# Shaping a nanobody against ribosomal protein uL29

A glutamate stands out on the helical surface of this target, where the starting nanobody meets it with a salt bridge, a hydrogen bond and a methionine side chain. The target is large ribosomal subunit protein uL29 from Candidatus Uhrbacteria. Every structure and binding outcome here is computed rather than measured.

Target sequence: MDANTLRTKSREILAQDLKEAQARLKELRFKLSSNQLKDVRELRELKRGIARINTILAQTSKDEAGTSV

Starting nanobody: QVQLVESGGGLVQAGDSLRLACAASGITFSSYAMGWFRQAPGKEREYIARIMASIGYAYYADSVKGRYTISRDNAKNTAYLQMNSLKPEDTANYYCAATPAGTIATRPEEYDYWGQGTQVTVSS

Modelled complex:
């Protein structure tokens, strides 16, 4: 399996994790606004994870854009 | 062929800790979110915890939050459930499960692969 195919699979997995993480973030924000969130550390950890995913996706997007299509 | 094999169950006293392991084979483990469920006799299978495939973010059912910790080691193709401060109410058959990443999956029907279960019995 060539390097472009491996990068594409990794991007697909990260995009799916990002989708899940964003959905969870909406849930936690709703709980926070309704005073139902007991542990705000979960919100911080999730935001940190989302930022990590976005950084990796931005880097691999630059790599893919640098490859002629 | 996909296999999920749970281990680490047993008989313990209230207040004890146990660590369950779920060894996976036949899948690209790093592409799957892992979950733990439990089922007591006469009850429906109950969601316990889920850990995401790539970033290790975990979330839990309210009934176990603060007492249980899910983790994963992608190099060993293994997920874990650390169970602290066990109560008799935690007595159940514990299952690990796997599904591709992408949605919040807290229902059993949303998981593609299942282990055979490991029994945890907590006596008072």
């Amino acid at each position: 399996m060539d390097a472009n195919t491996l990068r594409t699979k990794s991007r697909e997995i990260l995009a799916q994790d990002l989708k899940e993480a964003q959905a969870r973030l909406k849930e936690l924000r709703f709980k926070l606004s309704s005073n139902q969130l007991k542990d705000v550390r979960e919100l911080r950890e999730l935001k940190r994870g989302i930022a990590r995913i976005n950084t990796i996706l931005a880097q691999t997007s630059k790599d893919e854009a640098g490859t002629s299509v | 062929q996909v296999q999920l094999v749970e281990s680490g169950g047993g008989l313990v006293q209230a207040g004890d800790s146990l660590r369950l392991a779920c060894a996976a084979s036949g899948i690209t483990f790093s592409s799957y979110a892992m979950g733990w469920f439990r089922q007591a006799p006469g009850k429906e299978r109950e969601y316990i915890a889920r850990i995401m495939a790539s970033i290790g973010y975990a979330y839990y059912a309210d009934s176990v939050k603060g007492r249980y910790t899910i983790s994963r080691d992608n190099a060993k193709n293994t997920a874990y459930l650390q169970m602290n401060s066990l109560k008799p109410e935690d007595t159940a058959n514990y299952y690990c499960a796997a599904t591709p990443a992408g949605t919040i999956a807290t229902r059993p029907e949303e998981y593609d692969y299942w282990g055979q279960g490991t029994q945890v019995t907590v006596s008072s």

Numbering is sequential along each chain, with no antibody scheme. Mutated residues always belong to the nanobody, whose binding loops are CDR1, CDR2 and CDR3.

## Mutant 1

Problem: Met52 to Phe, Tyr57 to His and Ala101 to Pro. In CDR2, Met52 touches target Glu20 and Ala21, while Tyr57 meets target Arg24 and Leu46 and hydrogen-bonds to Glu42. Ala101 in CDR3 only grazes the target. Does this mutant gain or lose affinity compared with the start?

Solution: It gains a great deal of predicted affinity and becomes the running best. Phe52 adds target Asp17 and Leu46, His57 hydrogen-bonds to the backbone of target Glu45, and Pro101 rests on target Gln16 and Asp17. Nanobody Ala53 and Gly102 gain backbone hydrogen bonds to target Asp17 and Glu20, respectively. Broader packing and a stiffer CDR3 may both contribute.

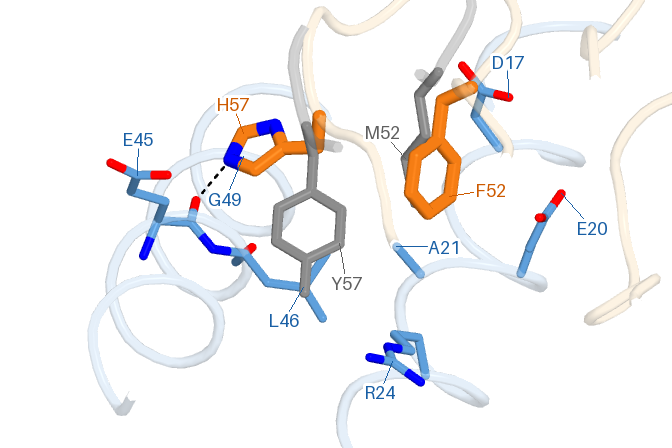
Tyr57 to His and Met52 to Phe (old side chains gray, new orange) beside target Asp17, Glu20 and Glu45 (blue). In every panel, a dashed line is a polar contact in that particular model; some don't hold up in repeat predictions, and the text doesn't count them.

## Mutant 2

Problem: Phe52 to Tyr, Gly102 to Tyr and Ile104 to Leu. Phe52 and Gly102 both meet target Glu20, while Ile104 lies against target Ala23, Arg24 and Glu27. Where does this mutant land relative to the running best?

Solution: Far below it in the prediction, with no reliable placement on the target. Crowding near target Glu20 is one possible cause.

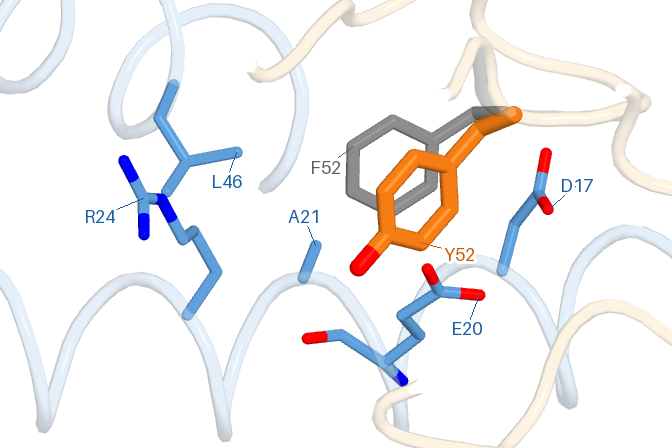
Phe52 to Tyr, overlaid on the earlier pose, near target Asp17, Glu20 and Ala21.

## Mutant 3

Problem: Ser30 to Met and Gly102 to Phe. Ser30 in CDR1 brushes target Ile13, and the Gly102 backbone bonds to target Glu20. Keep or toss?

Solution: Toss; predicted binding worsens sharply, and no convincing complex emerges. A ring may not fit where glycine brings the backbone so close to the helix.

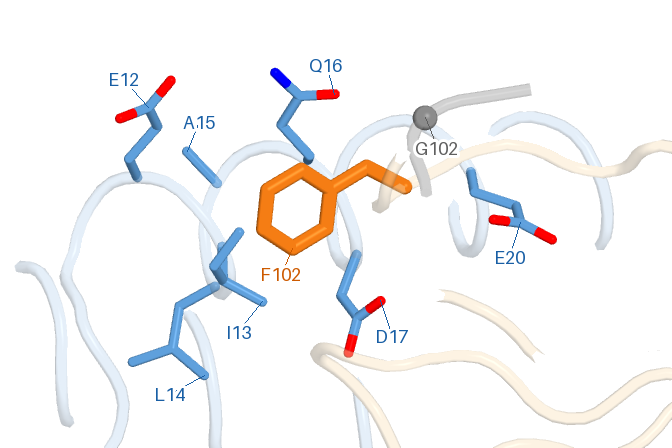
Gly102 to Phe, overlaid on the earlier pose, near target Gln16, Asp17 and Glu20.

## Mutant 4

Problem: Ile55 to Met and Gly56 to Asp, both in CDR2. Ile55 touches target Ile53 and bonds through its backbone to target Asp17; Gly56 has no steady partner. Does this mutant bind better or worse?

Solution: Better; predicted binding improves, making this the running best. Met55 keeps those contacts and adds target Ala21 and Gly49, though Phe52 leaves target Leu46 and nanobody Ser54 loses its side-chain bond to target Asp17. Asp56 finds no steady partner, so methionine's flexible, nonpolar reach is the likelier, unproven explanation.

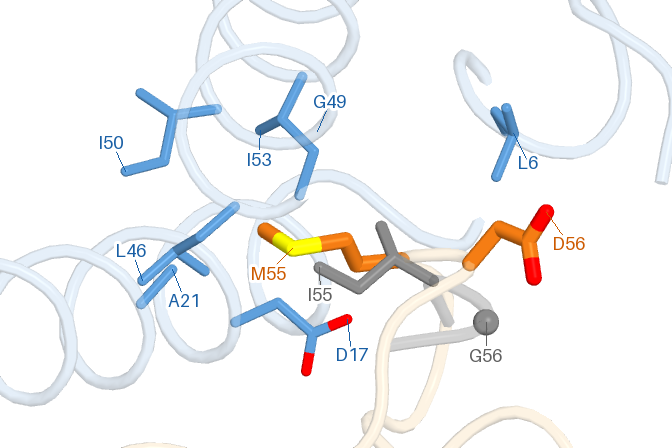
Ile55 to Met and Gly56 to Asp, near target Ala21, Gly49 and Ile53.

## Mutant 5

Problem: Ala53 to Val, Gly102 to Ser and Thr103 to Tyr. The Ala53 and Gly102 backbones bond to target Asp17 and Glu20, respectively, and Thr103 skims that glutamate. What happens to recognition of the target?

Solution: Predicted recognition suffers badly, and the nanobody's position becomes uncertain. All three side chains grow, which may push the bonding backbones away.

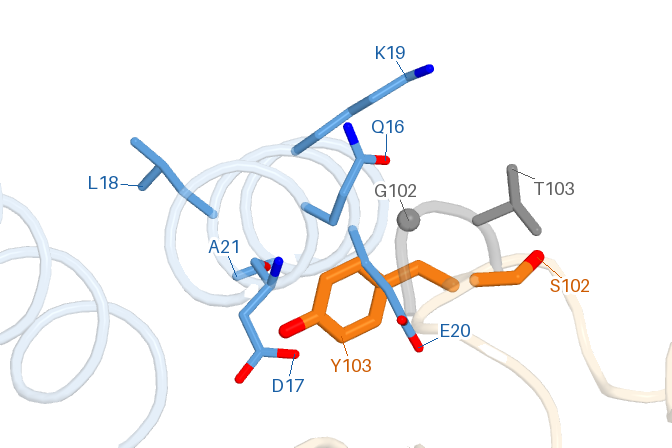
Thr103 to Tyr and Gly102 to Ser, overlaid on the earlier pose, near target Lys19 and Glu20.

## Mutant 6

Problem: Ser31 to Asp and Met55 to Leu. Ser31 in CDR1 touches target Ile13, and Met55 covers target Ala21, Gly49 and Ile53. Is affinity gained or lost?

Solution: Neither; predicted affinity is about the same, and the running best stands. Asp31 forms a salt bridge with target Lys9, while Leu55 gives up target Ala21. The effects may cancel, or both may be small.

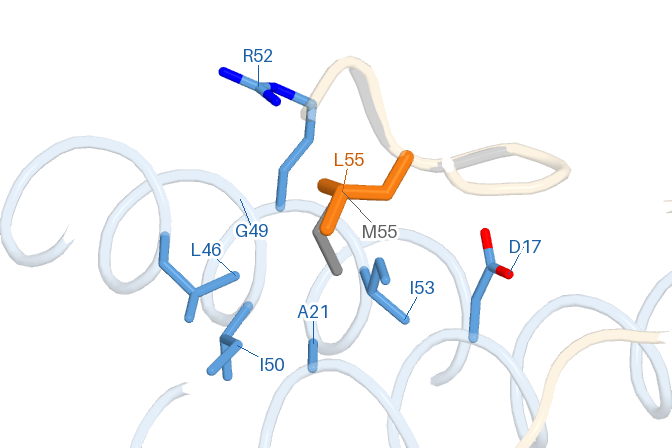
Met55 to Leu, near target Ala21, Gly49 and Ile53.

## Mutant 7

Problem: Ser31 to Asp, Ser54 to Arg and Met55 to Leu. Ser31 and Met55 sit as before, and Ser54 in CDR2 bonds through its backbone to target Asp17. Where does this mutant land?

Solution: Above the running best in the prediction, so all three mutations carry forward. Arg54 keeps the backbone bond, lies along target Ile13 and Leu14, and hydrogen-bonds to target Ser10. Asp31 touches target Lys9 without a salt bridge. Only Arg54 distinguishes this from Mutant 6, so it earns the credit, probably because its long stem covers nonpolar surface while its tip reaches a polar partner.

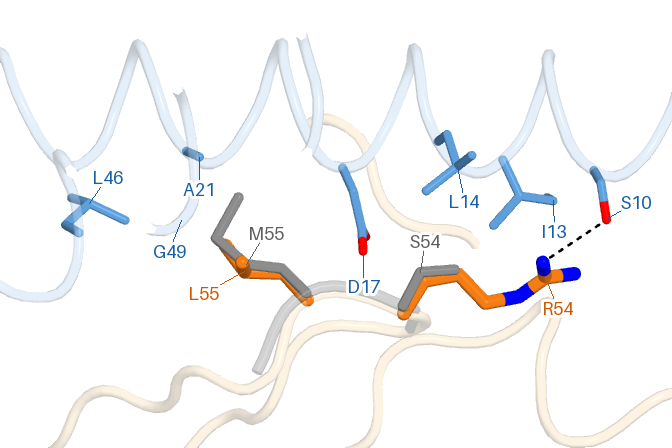
Met55 to Leu and Ser54 to Arg, near target Ser10, Ile13, Leu14 and Gly49.

## Mutant 8

Problem: Tyr59 to Val, Gly102 to Leu and Ile104 to Ala. Tyr59 in CDR2 and Gly102 hydrogen-bond to target Glu20, while Tyr59 and Ile104 both touch target Arg24. Keep or toss?

Solution: Toss; modelled binding is much worse. Val59 still touches target Arg24, but both hydrogen bonds vanish and Ala104 loses the isoleucine's packing. Together these losses plausibly loosen the hold on this helix.

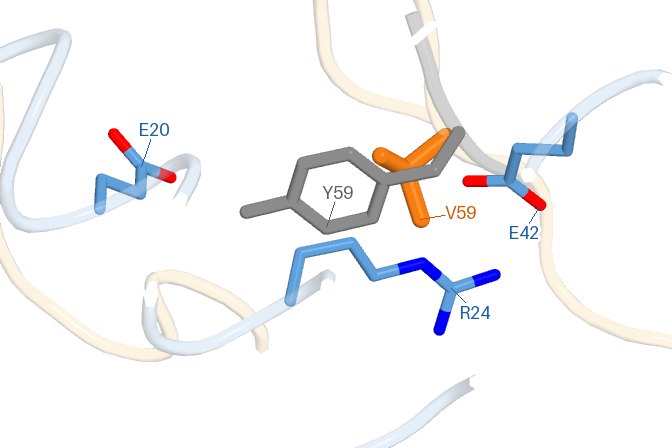
Tyr59 to Val, near target Glu20, Arg24 and Glu42.

## Mutant 9

Problem: Asp31 to Leu, His57 to Leu and Pro101 to Arg. Asp31 touches target Lys9 and Ile13, and Pro101 touches target Gln16 and Asp17. His57 now hydrogen-bonds to target Glu42 and leans on target Leu46. Is binding better or worse?

Solution: Much worse in the prediction, which offers no dependable complex. Replacing polar groups beside target charges could hurt, as could losing proline's rigidity.

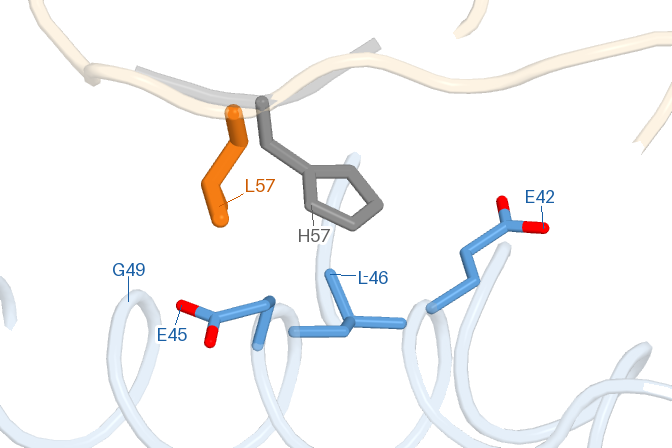
His57 to Leu, near target Glu42, Glu45 and Leu46.

## Mutant 10

Problem: Phe52 to Leu, Ala53 to Gly and Arg54 to Lys. All three original residues contact target Asp17, and Arg54 also reaches target Ser10. How does recognition change?

Solution: Predicted recognition suffers greatly, with no trustworthy docking. These mutations look conservative, but together they may reduce packing and slacken CDR2.

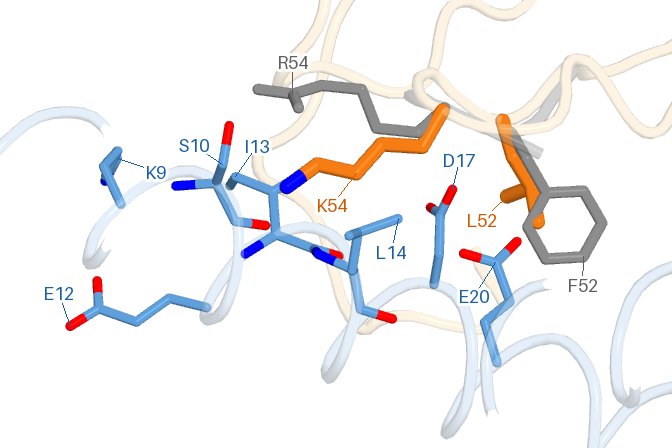
Arg54 to Lys and Phe52 to Leu, overlaid on the earlier pose, near target Ser10, Ile13 and Asp17.

## Mutant 11

Problem: His57 to Tyr, Thr103 to Val and Ile104 to Ser. His57 bonds to target Glu42, Thr103 grazes target Glu20, and Ile104 covers target Ala23, Arg24 and Glu27. Is affinity gained or lost?

Solution: The mutant loses predicted affinity. Tyr57 bonds to the backbone of target Glu42 and Val103 changes little, but Ser104 loses the isoleucine's packing. That missing nonpolar bulk is the likeliest cause.

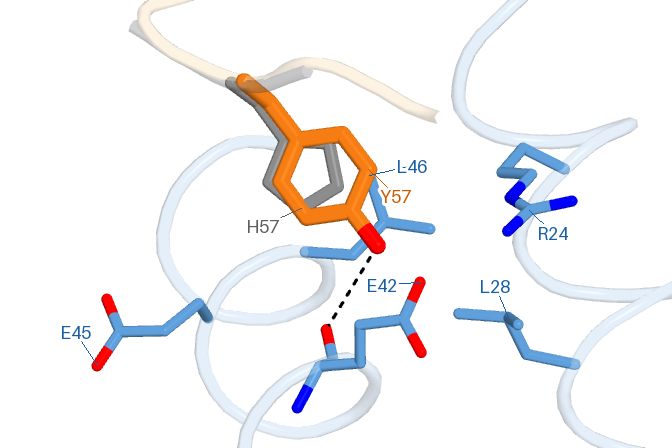
His57 to Tyr, near target Glu42, Glu45 and Leu46.

## Mutant 12

Problem: Phe52 to Met and Leu55 to Ile, restoring the starting residues. Phe52 covers target Asp17, Glu20 and Ala21, and Leu55 meets target Gly49 and Ile53. Where does this mutant land?

Solution: Below the running best in the prediction. Met52 loses target Asp17, although Ile55 now rests against it, and nanobody Asp31 leaves target Lys9. A flat ring may cover the helix better than a flexible chain.

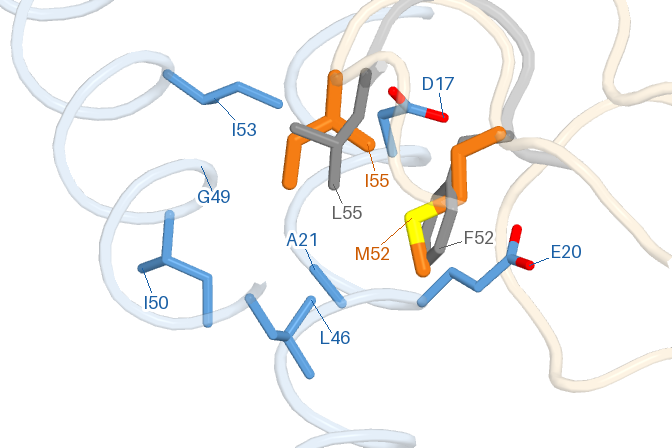
Leu55 to Ile and Phe52 to Met, near target Asp17, Ala21 and Ile53.

## Mutant 13

Problem: Asp31 to Val, Phe52 to Asn and Ile104 to Lys. The original residues lie along one target helix, around Ile13, Glu20 and Arg24, respectively. Keep or toss?

Solution: Toss; predicted binding falls steeply, leaving no credible arrangement. Asn52 probably offers too little nonpolar surface, and Lys104 may be repelled by target Arg24.

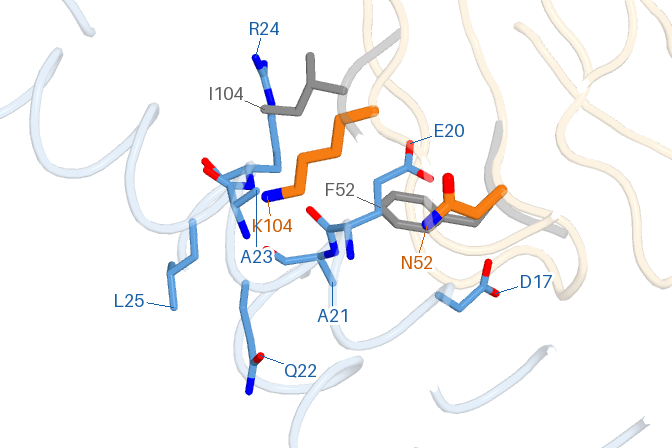
Ile104 to Lys and Phe52 to Asn, overlaid on the earlier pose, near target Glu20, Ala23 and Arg24.

## Mutant 14

Problem: Phe52 to His, Tyr59 to His and Pro101 to Asn. Phe52 and Pro101 press against target Asp17, and Tyr59 bonds to target Glu20. Is binding better or worse?

Solution: Far worse in the prediction, with the placement unresolved. Histidine keeps a ring, but may be too polar at position 52 and too short at 59.

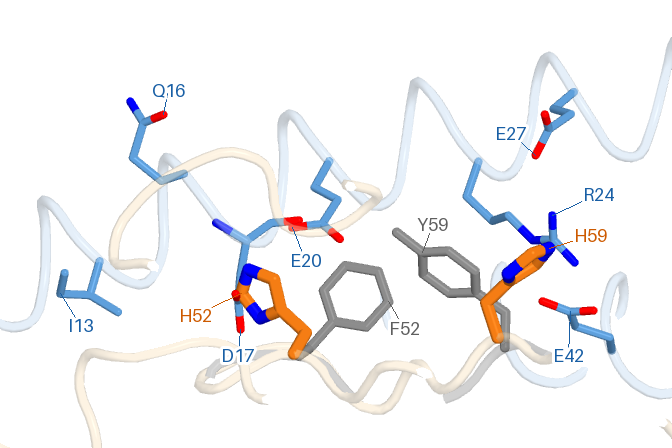
Phe52 to His and Tyr59 to His, overlaid on the earlier pose, near target Asp17, Glu20 and Arg24.

## Mutant 15

Problem: Arg54 to Gln, Ala58 to Asp and Gly102 to Asn. Arg54 spans target Ser10, Ile13 and Leu14, Ala58 brushes target Glu42, and Gly102 bonds to target Glu20. How is recognition affected?

Solution: Predicted recognition suffers severely. Gln54 loses target Ser10 and Leu14, Asn102 loses the backbone bond, and nanobody Ile104 leaves target Ala23 and Arg24. New contacts, including a salt bridge from nanobody Asp62 to target Lys31, apparently cannot compensate.

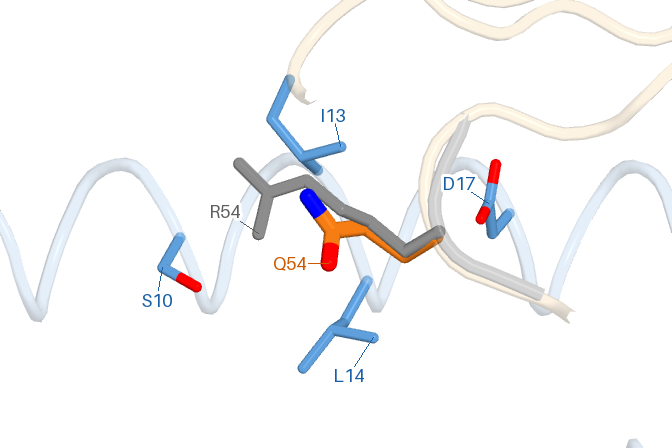
Arg54 to Gln, near target Ser10, Ile13, Leu14 and Asp17.

## Mutant 16

Problem: Ala53 to Arg and Arg54 to His. Both original backbones bond to target Asp17, and Arg54 extends to target Ser10. Is affinity gained or lost?

Solution: Much predicted affinity is lost, and no reliable complex appears. Arginine may crowd position 53, while histidine probably lacks the reach useful at 54.

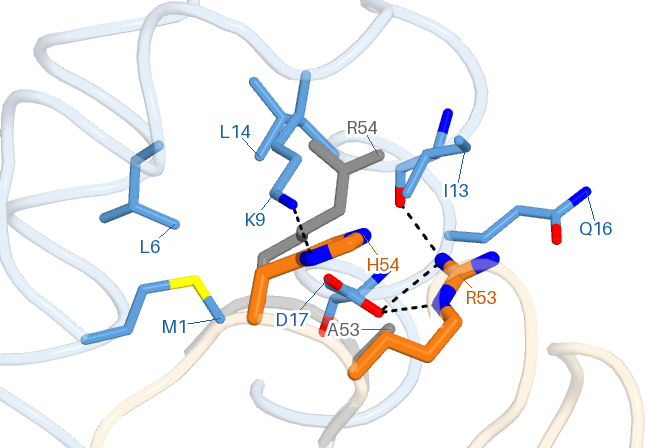
Arg54 to His and Ala53 to Arg, near target Ile13, Leu14 and Asp17.

## Mutant 17

Problem: Phe52 to Thr, Leu55 to Phe and Ile104 to Leu. The original residues pack around target Ala21, Ile53 and Ala23, respectively. Where does this mutant land?

Solution: Far below the running best in the prediction, with no settled position. No contacts are available to explain this, though side-chain shape may matter as much as nonpolar character.

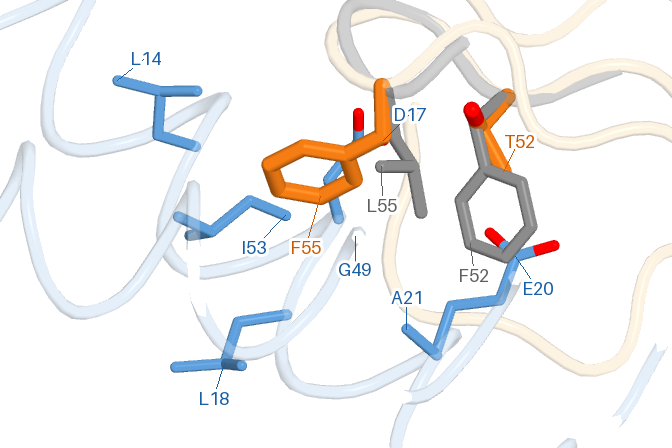
Leu55 to Phe and Phe52 to Thr, overlaid on the earlier pose, near target Asp17, Ala21 and Ile53.

## Mutant 18

Problem: Asp31 to Ile, Arg54 to Thr and Leu55 to Phe. Asp31 and Arg54 together cover target Lys9, Ser10, Ile13 and Leu14, and Leu55 meets target Gly49 and Ile53. Keep or toss?

Solution: Toss; computed binding worsens greatly. Phe55 touches more of the target and Thr54 adds a hydrogen bond to target Asp17. However, positions 31 and 54 lose target Lys9, Ser10 and Leu14, and nanobody His57 loses its bond to target Glu42. These losses seem to outweigh the additions.

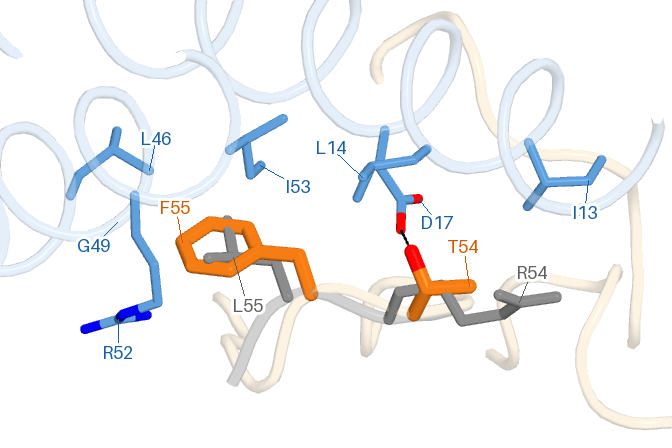
Leu55 to Phe and Arg54 to Thr, near target Ile13, Asp17, Leu46 and Ile53.

## Mutant 19

Problem: Phe52 to Tyr and Ala53 to Glu. Phe52 covers target Asp17, Glu20 and Ala21, and the Ala53 backbone bonds to that aspartate. What happens to recognition?

Solution: Predicted recognition suffers heavily, and the docking is unreliable. Glu53 may be repelled by target Asp17, and the tyrosine hydroxyl may lack room.

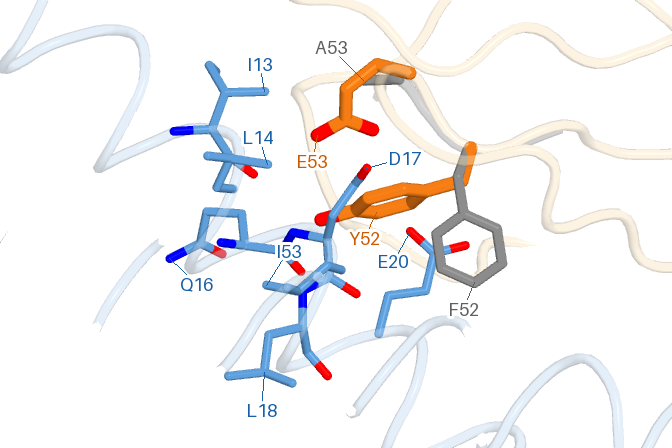
Phe52 to Tyr and Ala53 to Glu, overlaid on the earlier pose, near target Ile13, Asp17 and Glu20.

## What this target wants

The best design overall is Mutant 7, predicted to bind far better than the start, with a confidently modelled interface. It carries Ser31 to Asp, Met52 to Phe, Ser54 to Arg, Ile55 to Leu, Gly56 to Asp, Tyr57 to His and Ala101 to Pro.

Final nanobody: QVQLVESGGGLVQAGDSLRLACAASGITFSDYAMGWFRQAPGKEREYIARIFARLDHAYYADSVKGRYTISRDNAKNTAYLQMNSLKPEDTANYYCAATPPGTIATRPEEYDYWGQGTQVTVSS

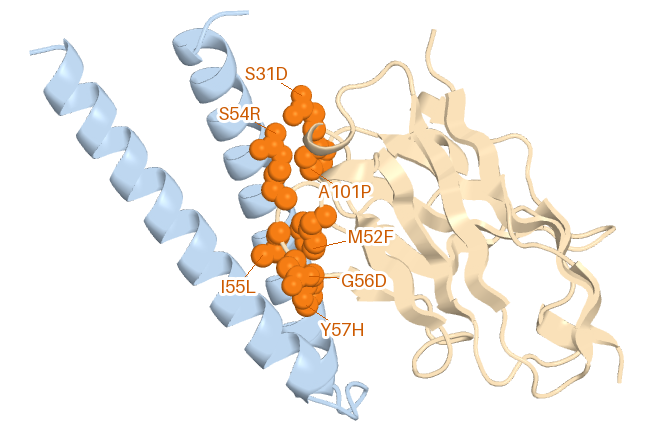
The final complex, with the target pale blue, the nanobody pale orange and side chains that differ from the start as orange spheres.

The predictions favor a nanobody built around two target acids. Target Asp17 accepts backbone hydrogen bonds from nanobody positions 53 to 55. Target Glu20 takes a salt bridge from nanobody Arg50 and hydrogen bonds from Tyr59 and the Gly102 backbone.

Around these anchors, they favor nonpolar packing from the nanobody: phenylalanine at 52, leucine or methionine at 55, proline at 101 and isoleucine at 104. Histidine at 57 offers target Glu42 a polar partner. The long arginine at 54 is the only mutation whose benefit is isolated; the other preferences are inferred from combined changes.

The predictions argue against replacing nanobody Gly102 or Ala53, where the backbone meets the target, and against exchanging Phe52 or Ile104, even for close relatives. They favor added contacts that leave the existing hydrogen bonds and packing largely intact.